# Side-chain variation in a minibinder against acetoacetate decarboxylase

This site on acetoacetate decarboxylase from Eubacteriales poses a problem of mixed chemistry: nonpolar side chains lie among charged residues and backbone polar groups. A binder must cover the former while compensating for any water it strips from the latter. All structures and binding effects described here are computed predictions, not measurements.

Target sequence: MFRFQPGRTYQMPVHFGPCCGPRSGPLGERFFADGPQTSIQHSLVYETSPQLLEHFLPEGFSLRSPHVIVTHKMHRDLPWLAGRGYNVVTFNTPVTYHGQNETITGRYQLAIWENHADPILCGREQLGYSKLYAEIEDLHTFREWSSTQLSSWGFPFLELRFRRQQPPAGEDALLPFVSDPEDQGLLHYKYIPHTGDGFSSADTAYVTLSPSGFVPPEGLPPLPPPERHWCTGSLSWQIPSWEDMPTQYHVVQGLAALPVLRILGGWGAKLKHYNDVYDQRPVL

Starting 68-residue minibinder: MPFDWDETEERLDAFWAYFGLRDEDDFMALVAEALADPNGPAGRRFRAILDFRRRNPDGFESWSASDD

Structure prediction before any mutation:
């Protein structure tokens, strides 16, 4: 008879023993001794309709500003993936969550795409991220331009373009998105539908927090400062039908319906960091 | 860092007016109609909004300036 081992993480299929994932290695170890990982990321901030944006927020959330932060990330040298990497695109918006026991100021993750199954499965089950699969190009740079494209089943649904520039004319408007001292982290709505007949029922539905400001153990090698630069850029959608993206077309349609009133600008960064998913928790 | 909700509403009103819409309700009705019938009149209008973004990759910054 299968038995759960105390203090170990499990993911389906559970009957083969404890799982490995971003929080735990084969022996239950953390990944600090394997060194840091690399992240290369580029973000744009755009202003949209607050009423349309608020429509996506679960109960208990309120919008702090009518902005979306879209970010392309390349994760590299991941210890929990034995030195492999993957690409990510996220859409976040500034929010306050008013829980039963605490109020949290942070960002709500409207959407997230990733290009490998391992981080998608682990992220959905272990961390509560609402991850979807897409083909996501590495960011490729020629001269002053960088670009990437997302596709699913070969249907290209989003293009992101970036260009380095001097700080934009409204750089003071960007600073709250780059470094917000009130930001406590990234908020998600973990939702697992009930298996069976019925509408709008869930086996699991609650808010999770990925806290900002994770502090790794003492004694690890110090890391170099991040390399950062300002940029401008754009996003361009192709709207899928059901036939183009049968399980995701509605997500792309919803995001693309958000009007882009203006693009405030953005930034790029290259940094090394220690794995920091260990403080992720539910919020009540 | 506060932002100016009134400026956002002004840009949003200008956005609606540019595309011949009165308000957000008109826009949401257009989107719903466009998704239900992408090749109909609403579909063509919605694609024109998307094509505007492709030609104006920074959003409405240049458009708002031209309304002065």
């Amino acid at each position: 008879m299968f038995r759960f081992q105390p203090g170990r993480t499990y993911q389906m299929p559970v009957h083969f023993g404890p799982c490995c994932g971003p929080r735990s290695g084969p022996l239950g170890e953390r990944f600090f001794a394997d060194g840091p990982q690399t992240s290369i990321q580029h973000s744009l901030v755009y202003e949209t309709s607050p009423q349309l944006l608020e429509h996506f927020l679960p109960e208990g959330f309120s919008l702090r500003s009518p902005h979306v932060i879209v970010t392309h990330k390349m994760h590299r040298d991941l210890p929990w993936l034995a030195g492999r990497g993957y690409n990510v695109v996220t859409f976040n918006t500034p929010v306050t969550y008013h829980g039963q026991n605490e109020t949290i100021t942070g960002r709500y993750q409207l959407a997230i795409w990733e290009n490998h199954a391992d981080p998608i499965l682990c992220g959905r089950e272990q961390l509560g991220y609402s991850k979807l699969y897409a083909e996501i190009e590495d960011l490729h740079t020629f001269r002053e331009w960088s670009s990437t494209q997302l596709s699913s089943w070969g249907f290209p649904f989003l293009e992101l373009r970036f260009r380095r520039q001097q700080p934009p004319a409204g750089e003071d408007a960007l600073l709250p998105f780059v470094s917000d001292p009130e930001d406590q982290g990234l908020l998600h709505y973990k939702y697992i539908p009930h298996t069976g007949d019925g509408f709008s029922s869930a086996d699991t539905a609650y808010v999770t927090l990925s806290p900002s400001g994770f502090v790794p153990p003492e004694g690890l090698p110090p890391l170099p400062p991040p390399e950062r630069h300002w940029c401008t850029g754009s996003l361009s959608w192709q709207i899928p039908s059901w036939e183009d993206m049968p399980t995701q077309y509605h997500v792309v349609q919803g995001l693309a319906a958000l009007p882009v009133l203006r693009i405030l600008g953005g930034w790029g960064a290259k940094l090394k960091h220690y794995n920091d998913v260990y403080d992720q928790r539910p919020v009540l | 860092m506060p932002f100016d909700w009134d400026e956002t509403e002004e840009r949003l009103d200008a956005f609606w007016a540019y595309f011949g819409l009165r308000d957000e309700d008109d826009f949401m009705a257009l989107v719903a109609e466009a998704l239900a019938d992408p090749n109909g009149p609403a579909g063509r209008r919605f694609r024109a909004i998307l094509d505007f973004r492709r030609r104006n990759p920074d959003g409405f910054e240049s458009w708002s300036a031209s309304d002065d």

Each candidate is made from, and compared with, the template, meaning the best design so far. Residues belong to the binder unless labelled as the target's.

## 1. L12H

L12, in helix 1, rests against target S49 and L261. Introduce L12H and the result is a predicted decline in binding. No reliable pose emerges, but polar histidine plausibly suits target L261 less well than leucine does. The template keeps L12.

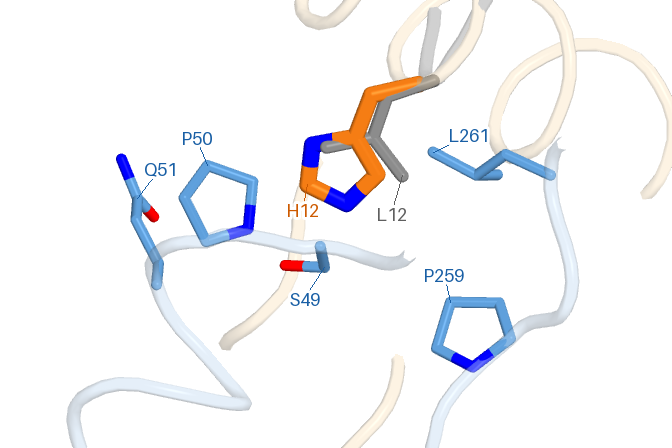
L12H near target S49 and L261, with the old side chain gray, the new one orange and target residues blue. In every panel, a dashed line is a polar contact in that particular model; some don't hold up in repeat predictions, and the text doesn't count them.

## 2. R54Y

R54, in helix 3, only grazes target S236. With R54Y, the modelled complex seems about as tightly bound. Tyrosine lies against that serine, which probably offers a ring little nonpolar surface. The mutation is not retained.

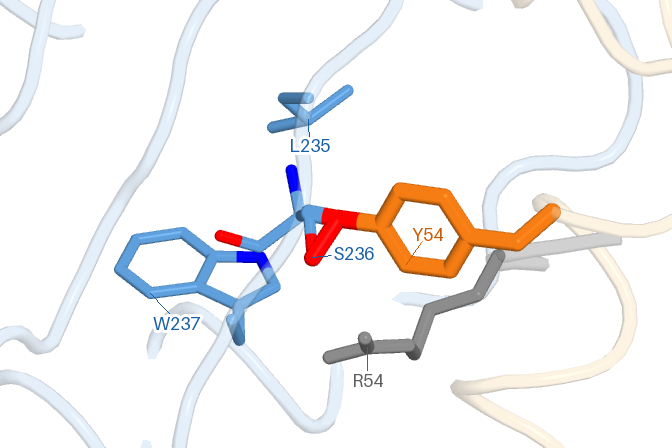
R54Y beside target L235, S236 and W237.

## 3. F27V

F27, in helix 2, contacts target L52 and A257. The F27V variant shows reduced predicted binding. Its placement is uncertain, though valine may be too short to span both residues. F27 stays.

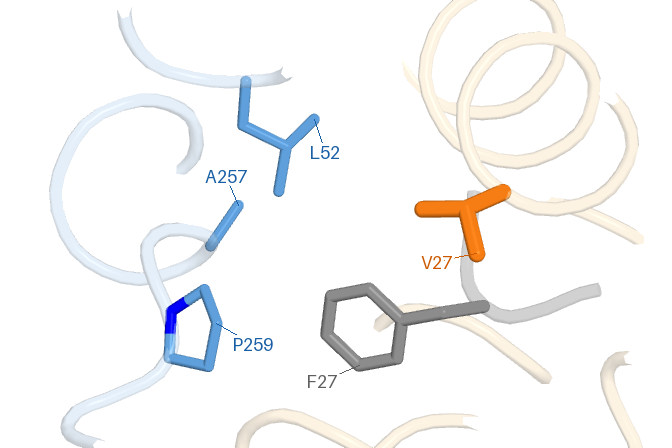
F27V with target L52, A257 and P259.

## 4. L12Y and R53W

L12 touches target S49 and L261, while R53, in helix 3, contacts target V260 and hydrogen-bonds to the backbone of target A256 and L258. If we introduce L12Y and R53W, we see looser predicted binding. No dependable pose is available. Crowding or lost hydrogen bonds could contribute, but neither mutation can be singled out, and both are dropped.

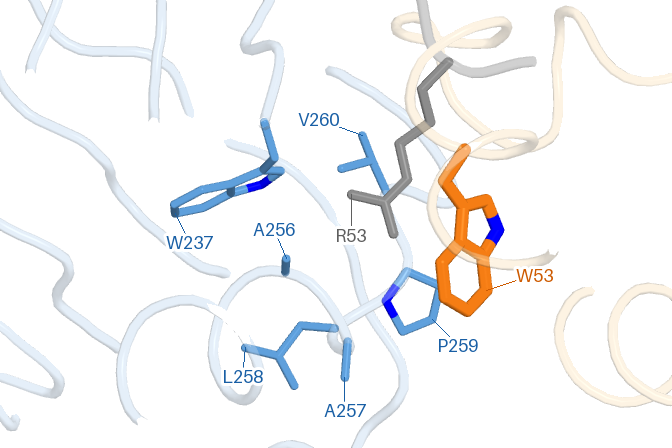
R53W near target A256, L258 and V260.

## 5. D58Y

D58, in the loop after helix 3, skims target T232, G233, R262 and I263. Introduce D58Y and predicted binding improves. Tyrosine hydrogen-bonds to target Q165 and packs against it and target P168 and T232, while E61 loses contact with target R262. The ring's greater reach probably helps in this template, and Y58 is carried forward.

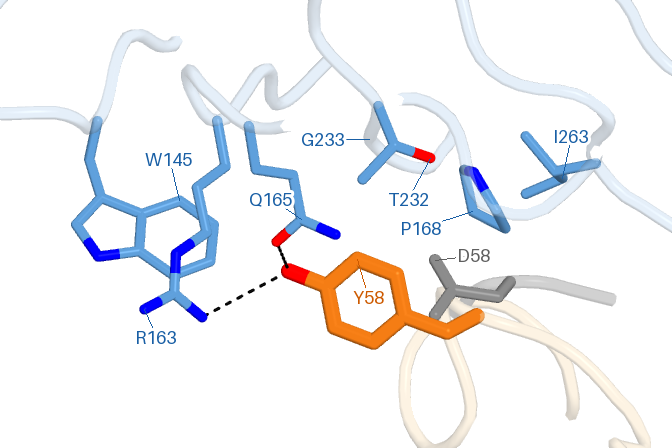
D58Y among target Q165, P168 and T232.

## 6. R11N and F15W

In helix 1, R11 forms a salt bridge with target E47 and lies against the like-charged target R262; F15 covers target P259 and L261. With R11N and F15W, the modelled complex seems far more loosely bound. Its geometry is unresolved. Removing the charge, enlarging the ring or both may be responsible, and neither mutation is kept.

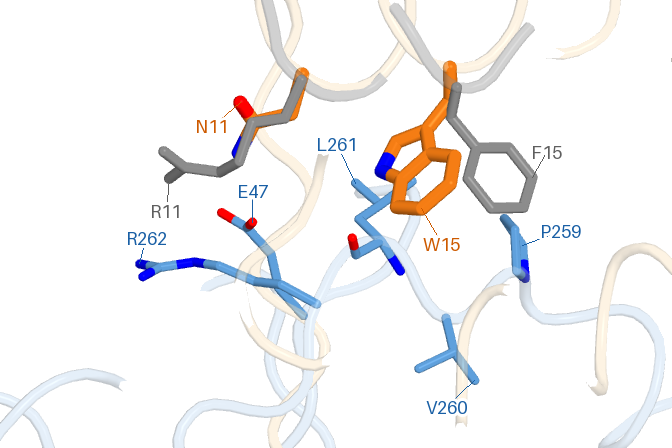
R11N and F15W, laid onto the template's pose, near target E47, P259, L261 and R262.

## 7. F27Y

F27 sits against target L52 and A257. The F27Y variant shows greatly improved predicted binding. Tyrosine preserves both contacts and adds a hydrogen bond to the backbone of target A257. Taken with the valine result, this suggests that the ring supplies packing and positions the hydroxyl beside a partner. Y27 joins the template.

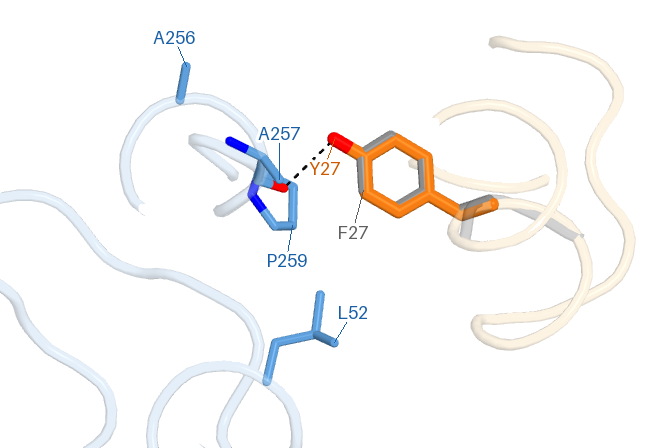
F27Y with target L52, A256 and A257.

## 8. L35N and R54A

L35, in helix 2, contacts target Q253, and R54 now rests on target S236. If we introduce L35N and R54A, we see tighter predicted binding. Both replacements keep those contacts, while P57 gains packing with target I263 and R53 loses it with target V260. The binder may settle differently, but the individual contributions cannot be separated. Both mutations are retained.

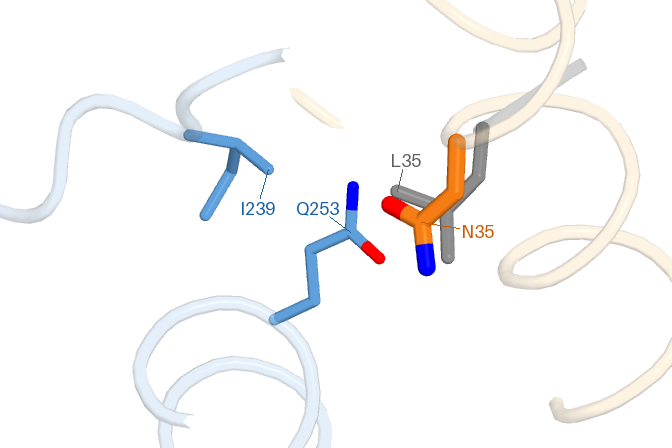
L35N beside target I239 and Q253.

## 9. N35F

N35 touches target Q253. Introduce N35F and there is essentially no shift in predicted binding. Phenylalanine reaches target I239 and A257 as well, and the contacts do not explain why this brings no benefit. The template keeps N35.

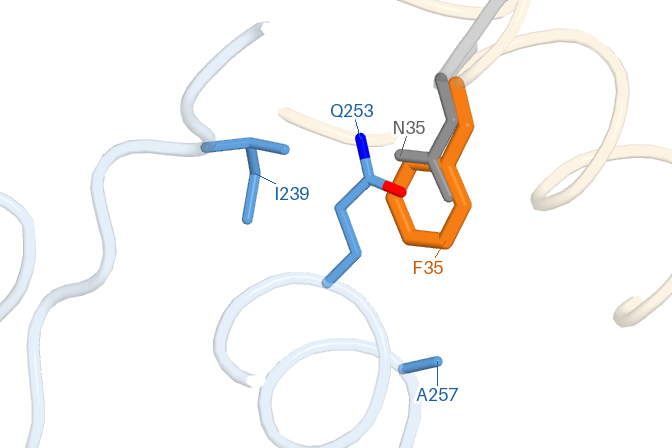
N35F with target I239, Q253 and A257.

## 10. L12T

L12 bridges target S49 and L261. With L12T, the modelled complex seems more loosely bound. Threonine retains only the serine contact. Despite some new packing elsewhere, R11 also leaves target L261, and R53 loses its hydrogen bonds to the target backbone. Leucine's nonpolar reach appears to matter, and L12 stays.

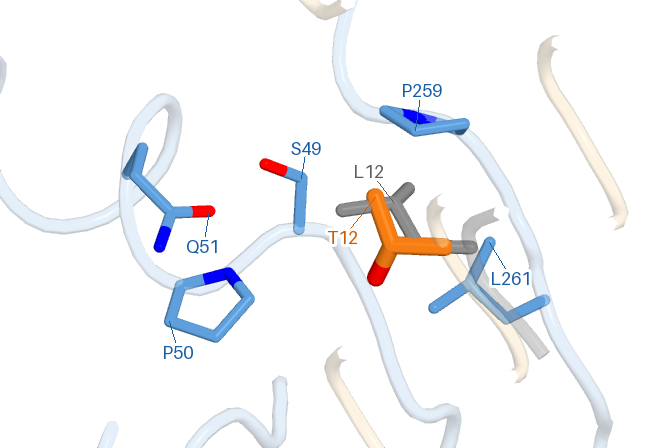
L12T near target S49, P259 and L261.

## 11. R47Q

R47, in helix 3, has no persistent target contact. The R47Q variant shows improved predicted binding. Glutamine hydrogen-bonds to the backbone of target W237 and I239 and lies against target Q238. Its amide, both donor and acceptor, probably complements this backbone better than arginine can. The N35 backbone also gains a hydrogen bond to target Q253, and P38 meets target S241. Q47 is carried forward.

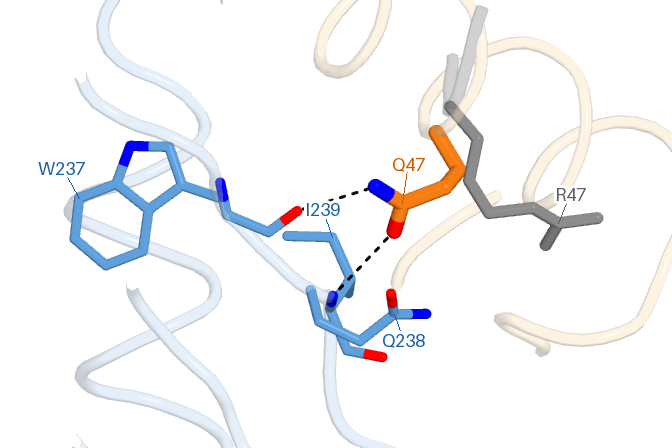
R47Q alongside target W237, Q238 and I239.

## 12. L12F and L50A

L12 contacts target S49 and L261; L50, in helix 3, covers target W237 and I239. If we introduce L12F and L50A, we see much looser predicted binding. F12 adds contacts with target T48 and P259, but A50 has no steady partner, and T8 and Q47 lose some packing. A gap at position 50, displacement by the larger ring or both could explain the decline. Both leucines remain.

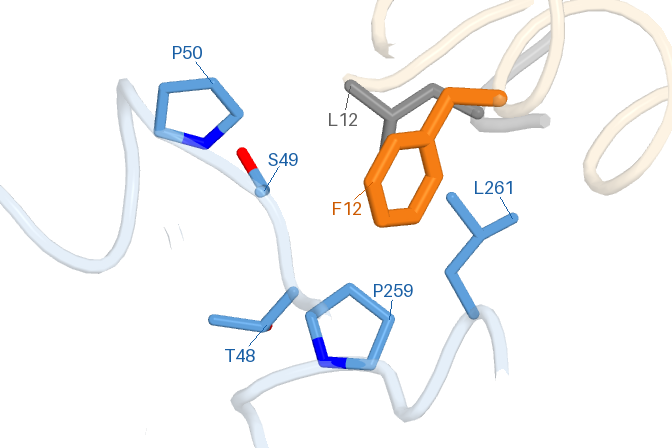
L12F among target T48, S49, P259 and L261.

## 13. R53Q and Y58D

R53 now hydrogen-bonds to the backbone of target V260 and L261, and Y58 rests on target P168 and T232. Introduce R53Q with Y58D and predicted binding scarcely shifts. Q53 keeps the bond to target V260 and packs against it, whereas D58 merely brushes target R262. The lost contacts appear dispensable or compensated. The template is unchanged.

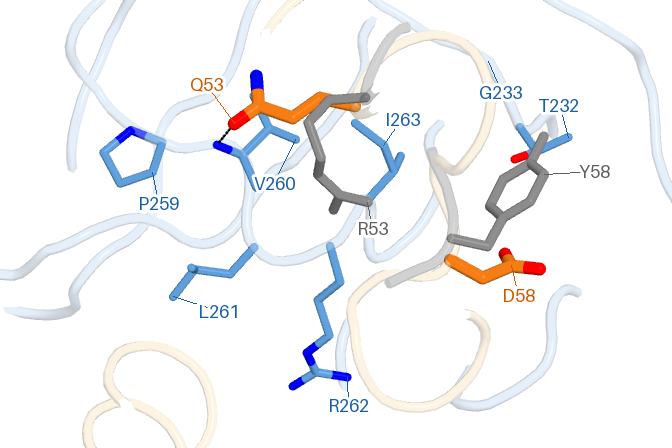
R53Q and Y58D near target T232, V260, L261 and R262.

## 14. Y58D

Y58 contacts target P168 and T232. With Y58D alone, the modelled complex seems about as tightly bound. Aspartate makes no lasting contact, while Y27 gains one with target P259. Tyrosine's earlier advantage may depend on context, since its bond to target Q165 is already absent from this template. Y58 nevertheless stays.

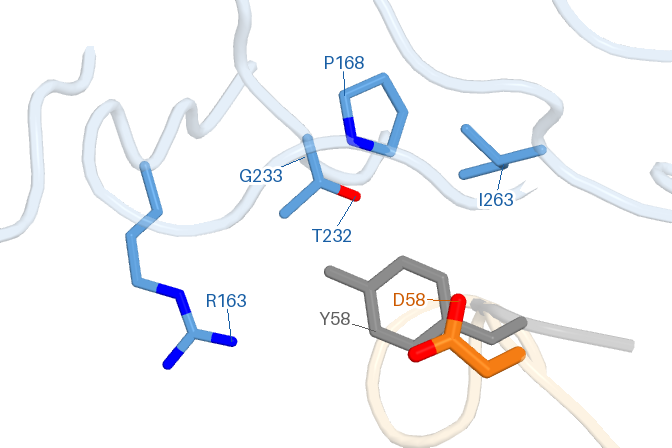
Y58D near target P168, T232 and I263.

## 15. M28I and Y58F

M28, in helix 2, touches target L52, and Y58 touches target P168 and T232. The variant carrying M28I and Y58F shows essentially unchanged predicted binding. I28 still meets target L52 and F58 still meets target P168, so similar nonpolar packing may suffice. Neither is adopted.

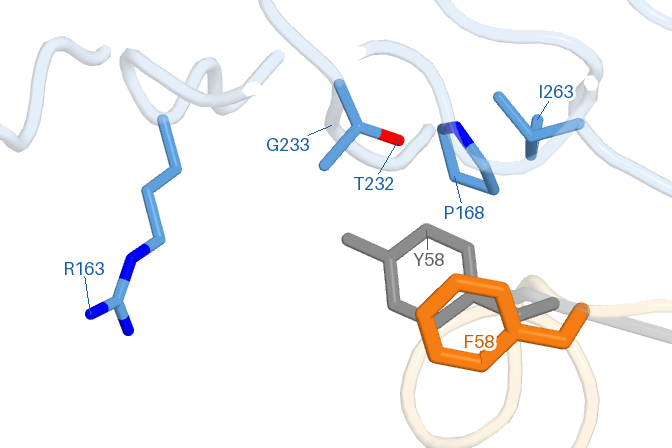
Y58F beside target P168 and T232.

## 16. R53V and F60P

R53 hydrogen-bonds to the backbone of target V260 and L261, while the loop residue F60 now lacks a stable contact. If we introduce R53V and F60P, we see tighter predicted binding. Valine packs against target V260, and proline only grazes target L261. Nonpolar contact, a stiffer loop or both may help, but neither mutation is tested alone. Both are retained.

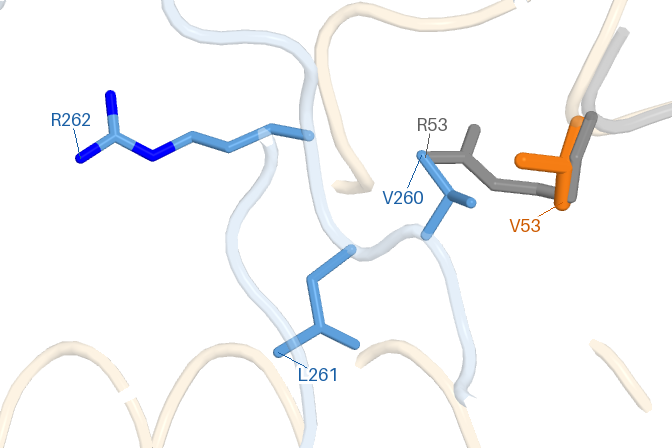
R53V with target V260, L261 and R262.

## The final design and what the predictions favor

Candidate 16 is the best overall, with far better predicted binding than the start and a confidently modelled interface. It carries F27Y, L35N, R47Q, R53V, R54A, D58Y and F60P.

Final sequence: MPFDWDETEERLDAFWAYFGLRDEDDYMALVAEANADPNGPAGRRFQAILDFVARNPYGPESWSASDD

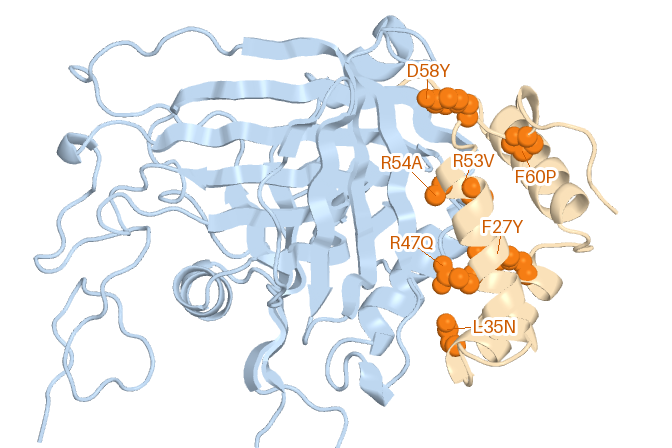
The final complex, with the target pale blue, the binder pale orange and side chains that differ from the start as orange spheres.

The predictions favor fitted nonpolar packing combined with well-placed hydrogen bonds to the target backbone. Single mutations give the clearest support to tyrosine at 27, against target L52 and A257; glutamine at 47, along target W237 to I239; and leucine at 12, reaching target L261.

Paired mutations suggest, less directly, keeping a positive charge at 11 opposite target E47, phenylalanine at 15 and leucine at 50. They also favor N35 together with A54, and V53 together with P60. Position 58 is tolerant in the later template.

The predictions argue against polar replacements at 12 and a short side chain at 27. Larger rings at 12 are also suspect, although tested only in pairs. Aromatic bulk at 35 or 54 adds contact without improving predicted binding.